Scientist: An arginine on one of the target's strands stands out, with an acid and a tyrosine from the antibody both reaching for it. The target is a TonB C-terminal domain-containing protein from Acidithiobacillus, possibly just one domain of it.

Target: MPPAPVTPPPPTPAPAPPAPVYSGIGAYGSGARSQVKRNLRISAIIKRLHLHGTVVVSFRVSPGGGKAFTVRVVGGTSNPLIRRAALRALSATAFPAYTSTMPNKALTFTVPIEIS

Starting antibody Fv: VH: EVQLQQSGPELVQPGASVKISCKTSGYDYDDYTLHWVKQSHGKSLEWIGGINTDYGYASYKQSFKDKATLTVDKSSSTAYMELNSLTSEDSAVYYCATELFRYWGQGTLVTVSA VL: DILLTQSPAILSVSPGERVSFSCRASQSIEKMLHWFQQRINGSPRLLIEYAKILRSGIPSRFSGSGSGTDFTLTINSVESEDIADYYCQQVKGNVYTFGSGTKLEIK

Folding the sequences together gives this model.
């Protein structure tokens, strides 16, 4: 018969939770760009004049989704018709909530929006 | 003007670790992604991963997940990449680059030799 | 991962000539492609972003074209300072990949 231990060793502290490992940010950004592109409304003058160009936009989205904020144009064409189309599409877009693997903080996304 | 200043060259033994720094100056805001890129001698560029400098969130190319660890010290605007368990395959120049890849550091040469 | 194939590996031209660099993607990347110059002992330098947008400070002799899978960087009149390696990079995916590069030599 094994002898009973006098005192058990102090309990080992529970392992610290692993540091947060985030994923899905890139996929969210690609989806966000696609959503903005789906909300593009190409005006009659853009079509008639066969205008096209790319606008590079930077914006933030909260973890709960919704409308973008801190919107900035950071590159691409200076053509005001093309810029306005891209910015209007962005303002018309309501983004989904982040997935559970993403950070619980507002993130900045920078995407090119092509108008053809 | 945006500038990225990297730490100096490293000569290290196989099996060791090395930590490379990249200090950014001249940005108007602190919520951006900093990328790390490997270039072996005579070879193309290979993206390692990127880290958000405000929140410290990193993503990695699959082949570098167990090799590289990206961190950031927001108070000093300095990002770090640690490479572990070094082998001769890790000998390369390592660059940091800003979001959109518009600005690049000068590169850090890591030489792994017995 | 999206594979980028650059051809040829070496371009050898005379000063003042027009030269074109080819980059082909293994799947459509729309216009999500960058071009870089790297001189000997230098860091990569962004020339063209998103296939066609000339980066600030880059001479107008550089231009980019293409969409989908086939992309071209063009120097319309090569100068001696253009001796370098040229790389394309895709930024469509979550893993950014580079081409193998094309070396530009001056005859």
């Amino acid at each position: 018969m094994p002898p009973a231990p006098v005192t058990p060793p102090p309990p080992t502290p529970a392992p610290a939770p692993p540091a947060p490992v985030y994923s899905g940010i890139g996929a969210y950004g690609s989806g966000a760009r696609s959503q903005v592109k789906r909300n593009l409304r190409i005006s009659a003058i853009i079509k008639r004049l066969h205008l096209h160009g790319t606008v590079v936009v930077s914006f933030r989205v909260s973890p709960g989704g919704g409308k973008a904020f801190t919107v900035r144009v950071v590159g691409g064409t200076s053509n005001p018709l093309i810029r306005r189309a891209a910015l209007r599409a962005l303002s018309a877009t309501a983004f989904p909530a982040y997935t559970s693997t993403m950070p619980n903080k507002a993130l900045t996304f920078t995407v090119p929006i092509e108008i053809s | 003007e945006v500038q990225l200043q990297q730490s100096g060259p490293e000569l290290v033994q196989p099996g060791a670790s090395v930590k490379i720094s990249c200090k950014t100056s001249g940005y108007d805001y602190d919520d951006y992604t900093l990328h790390w890129v490997k270039q072996s001698h005579g070879k193309s560029l290979e993206w390692i991963g990127g880290i958000n400098t405000d929140y410290g969130y990193a993503s990695y190319k699959q082949s570098f997940k167990d090799k590289a660890t990206l961190t950031v010290d927001k108070s000093s605007s300095t990002a770090y990449m640690e490479l572990n368990s070094l082998t001769s395959e890790d000998s390369a120049v390592y660059y940091c680059a800003t979001e959109l890849f518009r600005y690049w550091g000068q590169g850090t040469l890591v030489t792994v030799s017995a | 991962d999206i594979l980028l194939t650059q051809s040829p590996a070496i371009l050898s031209v005379s000063p003042g000539e027009r030269v074109s660099f080819s980059c082909r993607a293994s799947q459509s990347i729309e216009k999500m492609l960058h071009w870089f110059q790297q001189r000997i002992n230098g860091s990569p330098r962004l020339l063209i972003e998103y296939a066609k947008i000339l980066r600030s400070g880059i001479p107008s002799r550089f231009s980019g074209s293409g969409s989908g899978t086939d992309f071209t960087l063009t120097i319309n009149s090569v100068e001696s300072e253009d001796i370098a390696d040229y790389y394309c990079q895709q930024v469509k995916g979550n893993v950014y990949t580079f081409g193998s590069g094309t070396k530009l030599e001056i005859k």

Colleague: That is target R60, numbering sequentially along each chain. HC and LC mark the antibody's heavy and light chains. Every structure and binding effect here is a model's prediction, not an experimental finding.

Scientist: What does HC L100Y do, in CDR-H3?

Colleague: Predicted binding is much weaker. The leucine rests against target T110, whereas the tyrosine candidate has no reliable placement. The ring may be too bulky here. The starting design remains the baseline.

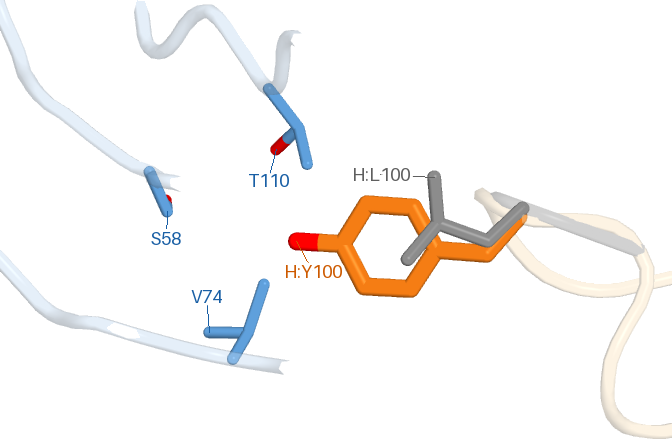
HC L100Y (old side chain gray, new orange) is overlaid on the earlier pose near target S58, V74 and T110 (blue). Here and below, any dashes link polar atoms that lie close in one sampled model; some don't hold up in repeat predictions, and the text doesn't count them.

Scientist: And HC R102L, in the same loop?

Colleague: It is expected to hurt badly. The arginine hydrogen-bonds to the backbone of target V74, which a leucine side chain cannot do. That may be why no dependable complex emerges.

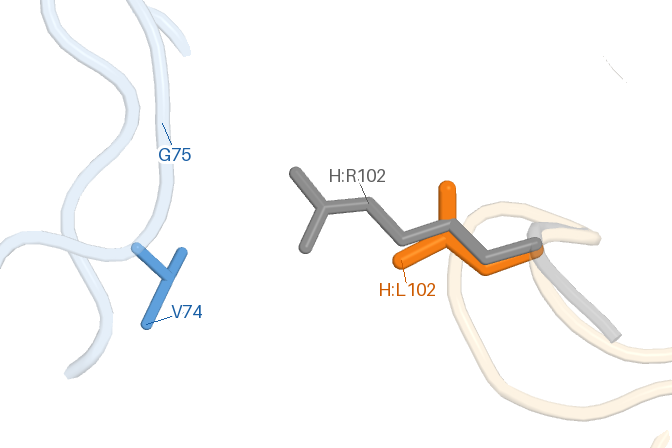
HC R102L is overlaid on the earlier pose beside target V74 and G75.

Scientist: What about HC Y57W with LC Y50F and N94I?

Colleague: That candidate is far inferior by the score. Originally HC Y57 in CDR-H2 lies against target Y22, P103 and L107, LC Y50 in CDR-L2 covers V56 and P112, and LC N94 in CDR-L3 meets G26. The new pose is too uncertain to show which mutation is responsible.

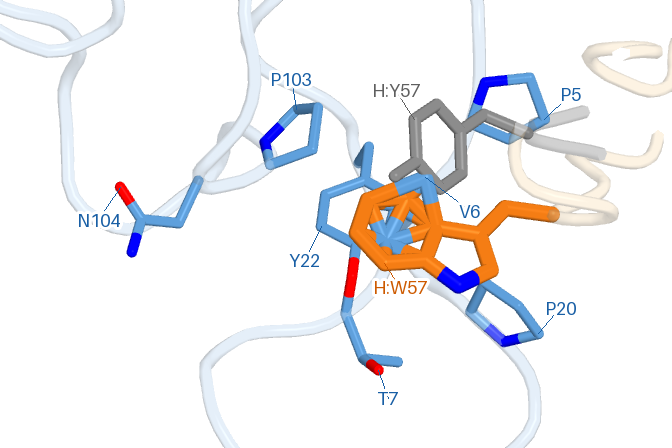
HC Y57W appears with target residues including P20, Y22 and P103.

Scientist: Suppose we combine HC D31P, Y55Q and Y57L.

Colleague: Predicted binding is again much weaker. HC D31 in CDR-H1 forms a salt bridge with target R60 and a hydrogen bond with T108, while HC Y55 in CDR-H2 bonds to R60 and leans on K105. Losing an acid and two rings together plausibly strips this patch, though the model cannot place the candidate with confidence.

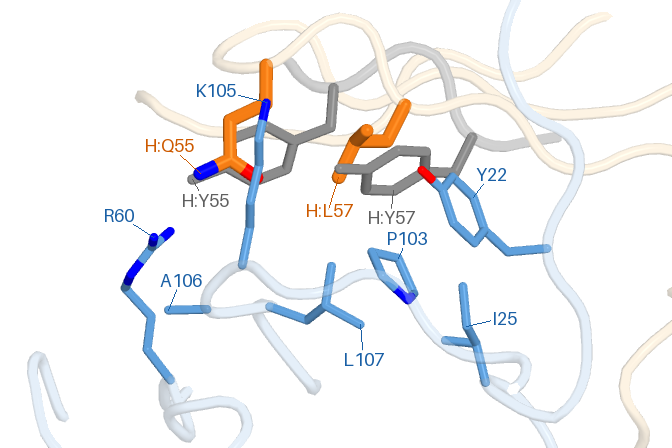
HC Y57L and Y55Q are shown with target residues including Y22, R60, K105 and L107.

Scientist: How does HC N52Y fare, in CDR-H2?

Colleague: It is expected to help. The asparagine has no lasting contact, but tyrosine reaches target I25 and L107 and hydrogen-bonds to the T108 backbone. A nonpolar ring with a polar tip seems well suited to that mixed surface. This becomes the baseline.

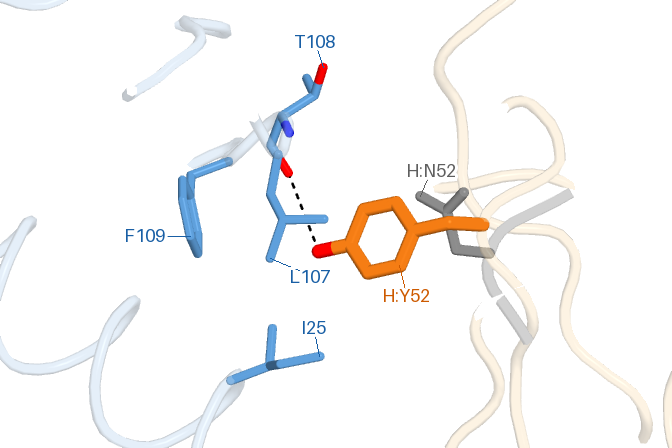
HC N52Y sits among target I25, L107, T108 and F109.

Scientist: Then HC D28T, D54E and Y57F together?

Colleague: Predicted binding is stronger, and all three carry forward. HC D54 only grazes target R60, while the longer glutamate forms a salt bridge with it. HC F57 keeps Y22, P103 and K105 but lets go of L107. HC position 28, in CDR-H1, has no stable contact either way. The extra reach is an attractive explanation, but the credit is shared.

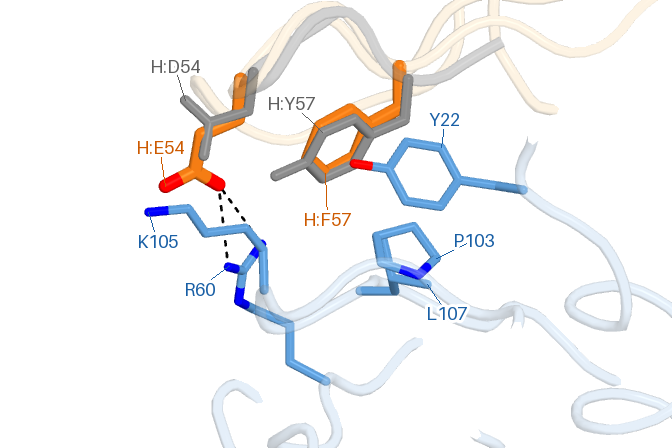
HC Y57F and D54E face target Y22, R60, P103, K105 and L107.

Scientist: What happens with HC E99R plus LC K92F and G93N?

Colleague: By the score, that is superior and becomes the baseline. In CDR-H3, HC E99 bonds to target T110, and arginine spans both S58 and T110. In CDR-L3, LC K92 merely brushes target S30, whereas F92 bonds to it through its own backbone. LC position 93 stays out of contact.

Elsewhere, HC Y55 gains a bond to the target A106 backbone, and LC K52 pairs with E114. HC Y29 leaves target R72, HC D31 loses its T108 bond, and HC F57 leaves K105. With so much rearranged, no single mutation owns the gain.

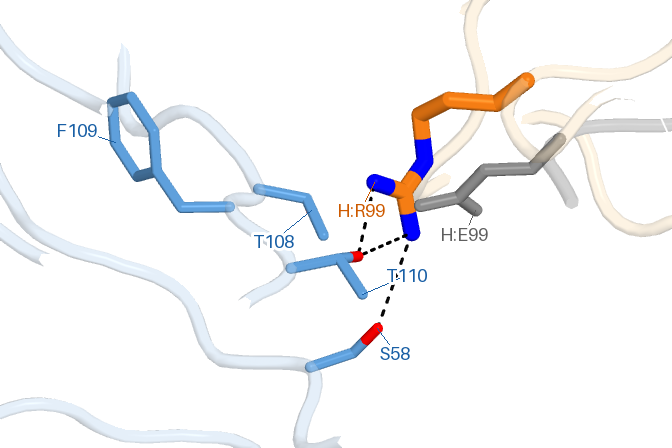
HC E99R is drawn with target S58, T108, F109 and T110.

Scientist: How about HC F57Y and R99P with LC I53L?

Colleague: Those are expected to hurt. Proline cannot supply the arginine's bonds to target S58 and T110. HC Y57 trades P20 and L107 for K105, while LC position 53 in CDR-L2 keeps T54 and G76. The pose shifts, restoring the older R72 and T108 contacts but dropping the newer A106 and E114 ones. The baseline stays.

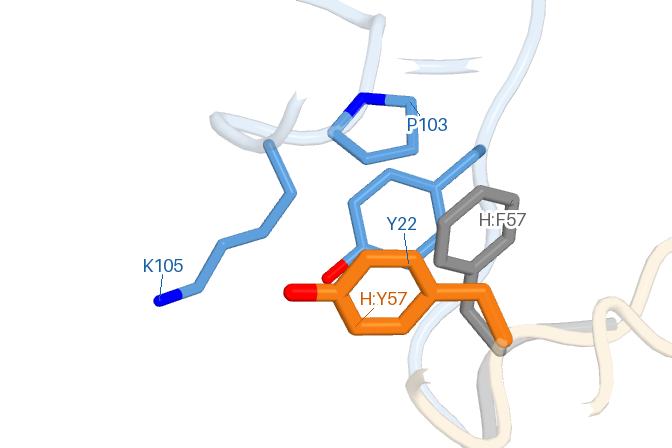
HC F57Y appears near target Y22, P103 and K105, with the old binder overlaid on the new pose.

Scientist: And HC F57Y alone?

Colleague: Predicted binding is weaker. Tyrosine retains target Y22 and P103 but loses P20 and L107, and the LC F92 bond to S30 goes too. Only a hydroxyl differs, so I infer that this largely nonpolar patch prefers the plain ring.

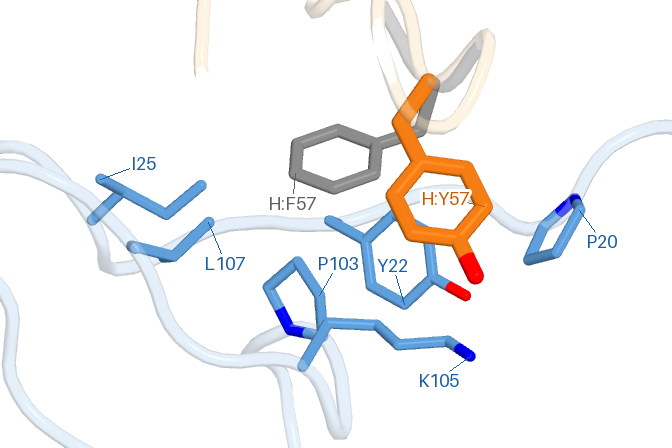
HC F57Y is shown with target residues including P20, Y22, P103 and L107.

Scientist: What of HC R99T and R102K with LC K52T?

Colleague: The score rates it far inferior. HC K102 preserves the bond to the target V74 backbone, but HC T99 hardly reaches T110, and LC T52 gives up the E114 salt bridge. The S30 bond also disappears, though older contacts with R72, T108 and K105 return. The short threonines probably cannot replace those long, charged side chains.

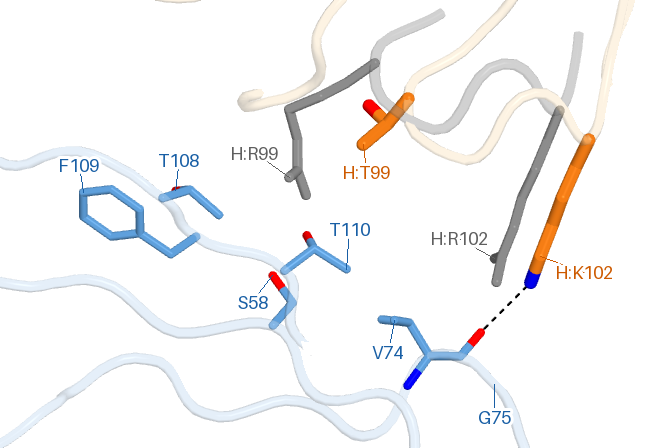
HC R99T and R102K appear with target residues including S58, V74 and T110.

Scientist: Take HC Y55R and G56P with LC I53N.

Colleague: Expect that to hurt greatly. In the baseline, HC Y55 engages target R60, K105 and A106, HC G56 skims A19 and P20, and LC I53 covers T54 and G76. Arginine might repel the basic neighbours, and proline might strain CDR-H2, but there is no trustworthy pose to confirm either.

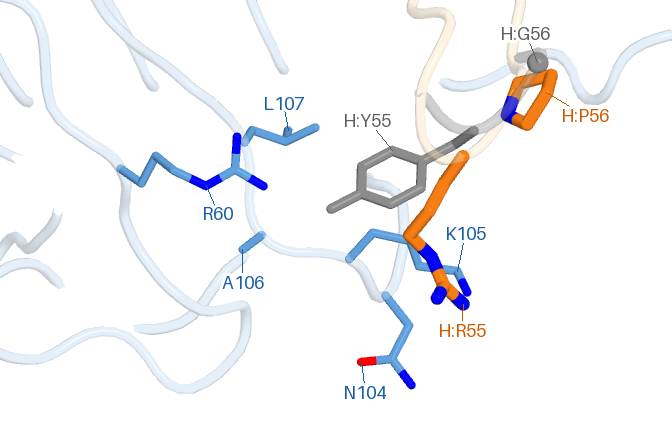
HC Y55R and G56P are overlaid on the earlier pose near target residues including R60, K105 and A106.

Scientist: What if LC K31E reverses a charge in CDR-L1?

Colleague: Predicted binding is about the same. Lysine pairs with target E114, while glutamate pairs with K37 and touches P112. HC F57 also slips off L107. One salt bridge apparently substitutes for another, and the baseline keeps its lysine.

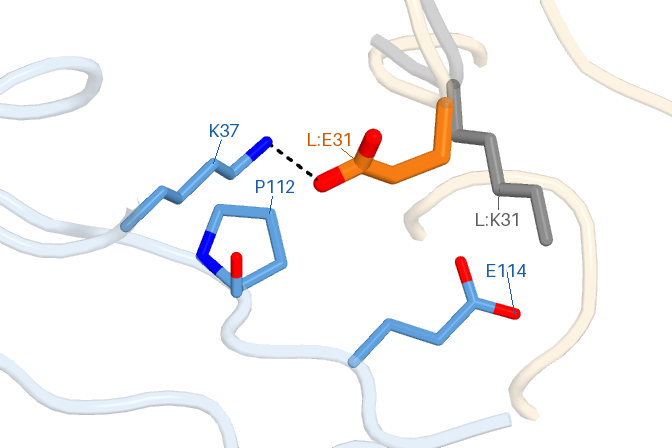
LC K31E is drawn with target K37, P112 and E114.

Scientist: And removing that side chain with LC K31G?

Colleague: It too is level by the score, and is not adopted. Glycine loses target E114 and gains nothing, which suggests that neither salt bridge matters much here. LC K52 also pairs with E114, perhaps making this lysine redundant.

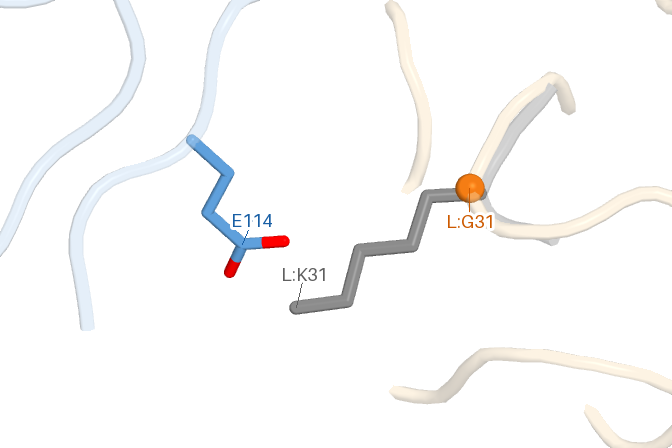
LC K31G is shown beside target E114.

Scientist: Where do HC D30I, E54D and A58I leave us?

Colleague: With much weaker predicted binding. HC I30 loses the aspartate's faint touch on target R60, and HC D54 loses the salt bridge to it. HC A58 bonds backbone to backbone with target P20, whereas isoleucine rests on A19 instead. The HC Y55 bond to A106 also goes. This fits the idea that the acid needs reach, without isolating it.

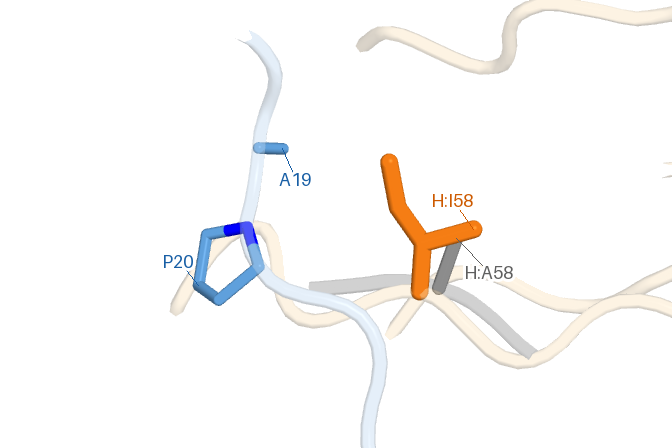
HC A58I lies next to target A19 and P20.

Scientist: Consider HC E54Q and A58V with LC Y50L.

Colleague: A large drop in binding is predicted. Glutamine lacks the charge that pairs with target R60, valine adds branching beside the P20 backbone bond, and leucine removes the ring over V56 and P112. Any could contribute, since no convincing pose results.

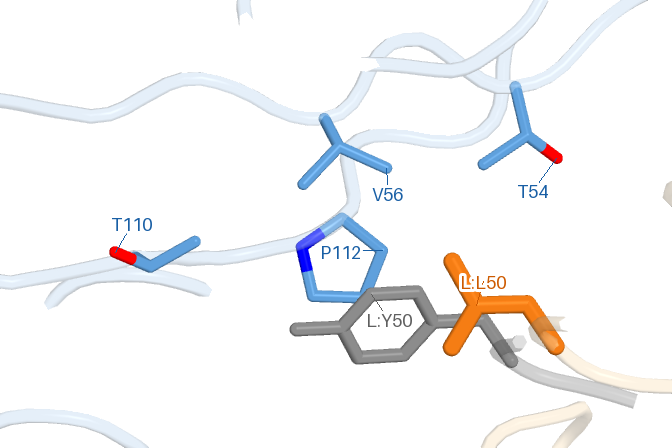
LC Y50L is drawn with target T54, V56, T110 and P112.

Scientist: How do HC D31H, Y52V and R102V compare with the baseline?

Colleague: They are far inferior by the score. HC D31 now only grazes target R60 and T108, but the valines remove the ring against L107 and the donor to the V74 backbone. Both losses echo the single mutations at those positions, though this candidate's placement is uncertain.

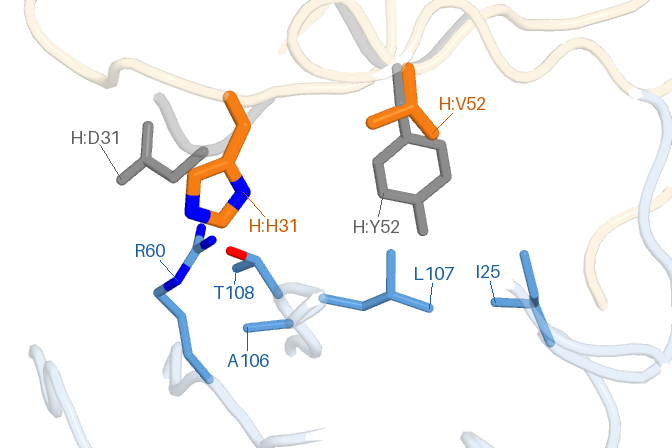
HC D31H and Y52V are overlaid on the earlier pose near target residues including R60, L107 and T108.

Scientist: What about HC R99Y with LC I53Y and N94F?

Colleague: Predicted binding is essentially unchanged, so the baseline stands. HC Y99 gives up target S58 and T110 and just brushes V74. LC Y53 keeps T54 and G76, adding T77 and a bond to the T54 backbone, while LC F94 stays on G26. HC Y32 picks up S58 and R72, and HC F57 regains K105, but the LC K52 bridge and LC F92 bond vanish. Gains seem to offset losses, so arginine at HC 99 is not indispensable.

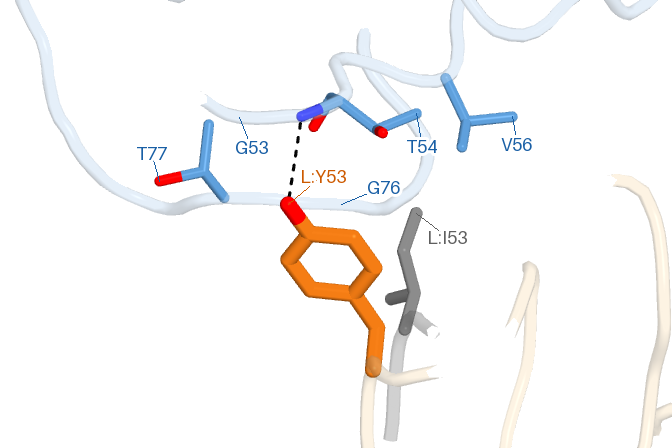
LC I53Y appears with target G53, T54, V56, G76 and T77.

Scientist: Which design is best overall?

Colleague: The one carrying HC D28T, N52Y, D54E, Y57F and E99R with LC K92F and G93N. Its predicted binding is much stronger than the starting design's, and its modelled interface is confident.

Final antibody Fv: VH: EVQLQQSGPELVQPGASVKISCKTSGYTYDDYTLHWVKQSHGKSLEWIGGIYTEYGFASYKQSFKDKATLTVDKSSSTAYMELNSLTSEDSAVYYCATRLFRYWGQGTLVTVSA VL: DILLTQSPAILSVSPGERVSFSCRASQSIEKMLHWFQQRINGSPRLLIEYAKILRSGIPSRFSGSGSGTDFTLTINSVESEDIADYYCQQVFNNVYTFGSGTKLEIK

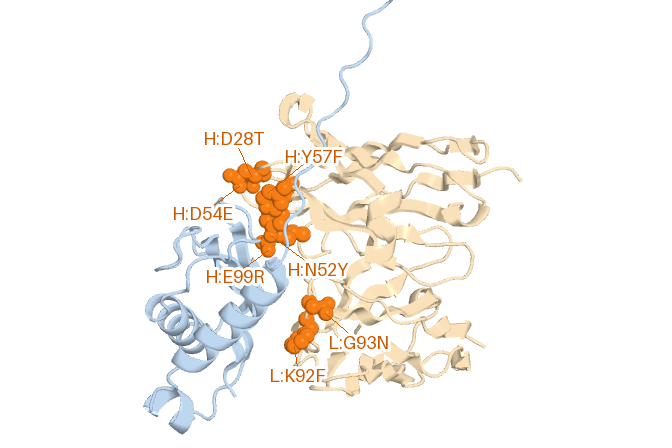
The final complex shows the target in pale blue, the binder in pale orange and mutated side chains as orange spheres.

Scientist: So what does this target want?

Colleague: The predictions favor an aromatic CDR-H2, with HC Y52 against target L107, HC Y55 between R60 and K105, and HC F57 on P20, Y22, P103 and L107. Mutations made in groups also point to a long acid at HC 54 for R60 and a small residue at HC 58 beside P20.

In CDR-H3, they favor leucine at HC 100 against target T110 and a donor at HC 102 for the V74 backbone. Arginine at HC 99 suits S58 and T110, although other contacts may compensate for it. The best design also keeps LC Y50 over target V56 and P112 and LC E30 paired with R33, while LC 31 is permissive.

The clearest things to avoid are tyrosine at HC 100, leucine at HC 102 and a hydroxyl on the HC 57 ring. Shortening or neutralizing HC E54 also looks risky, though that evidence comes only from combined mutations.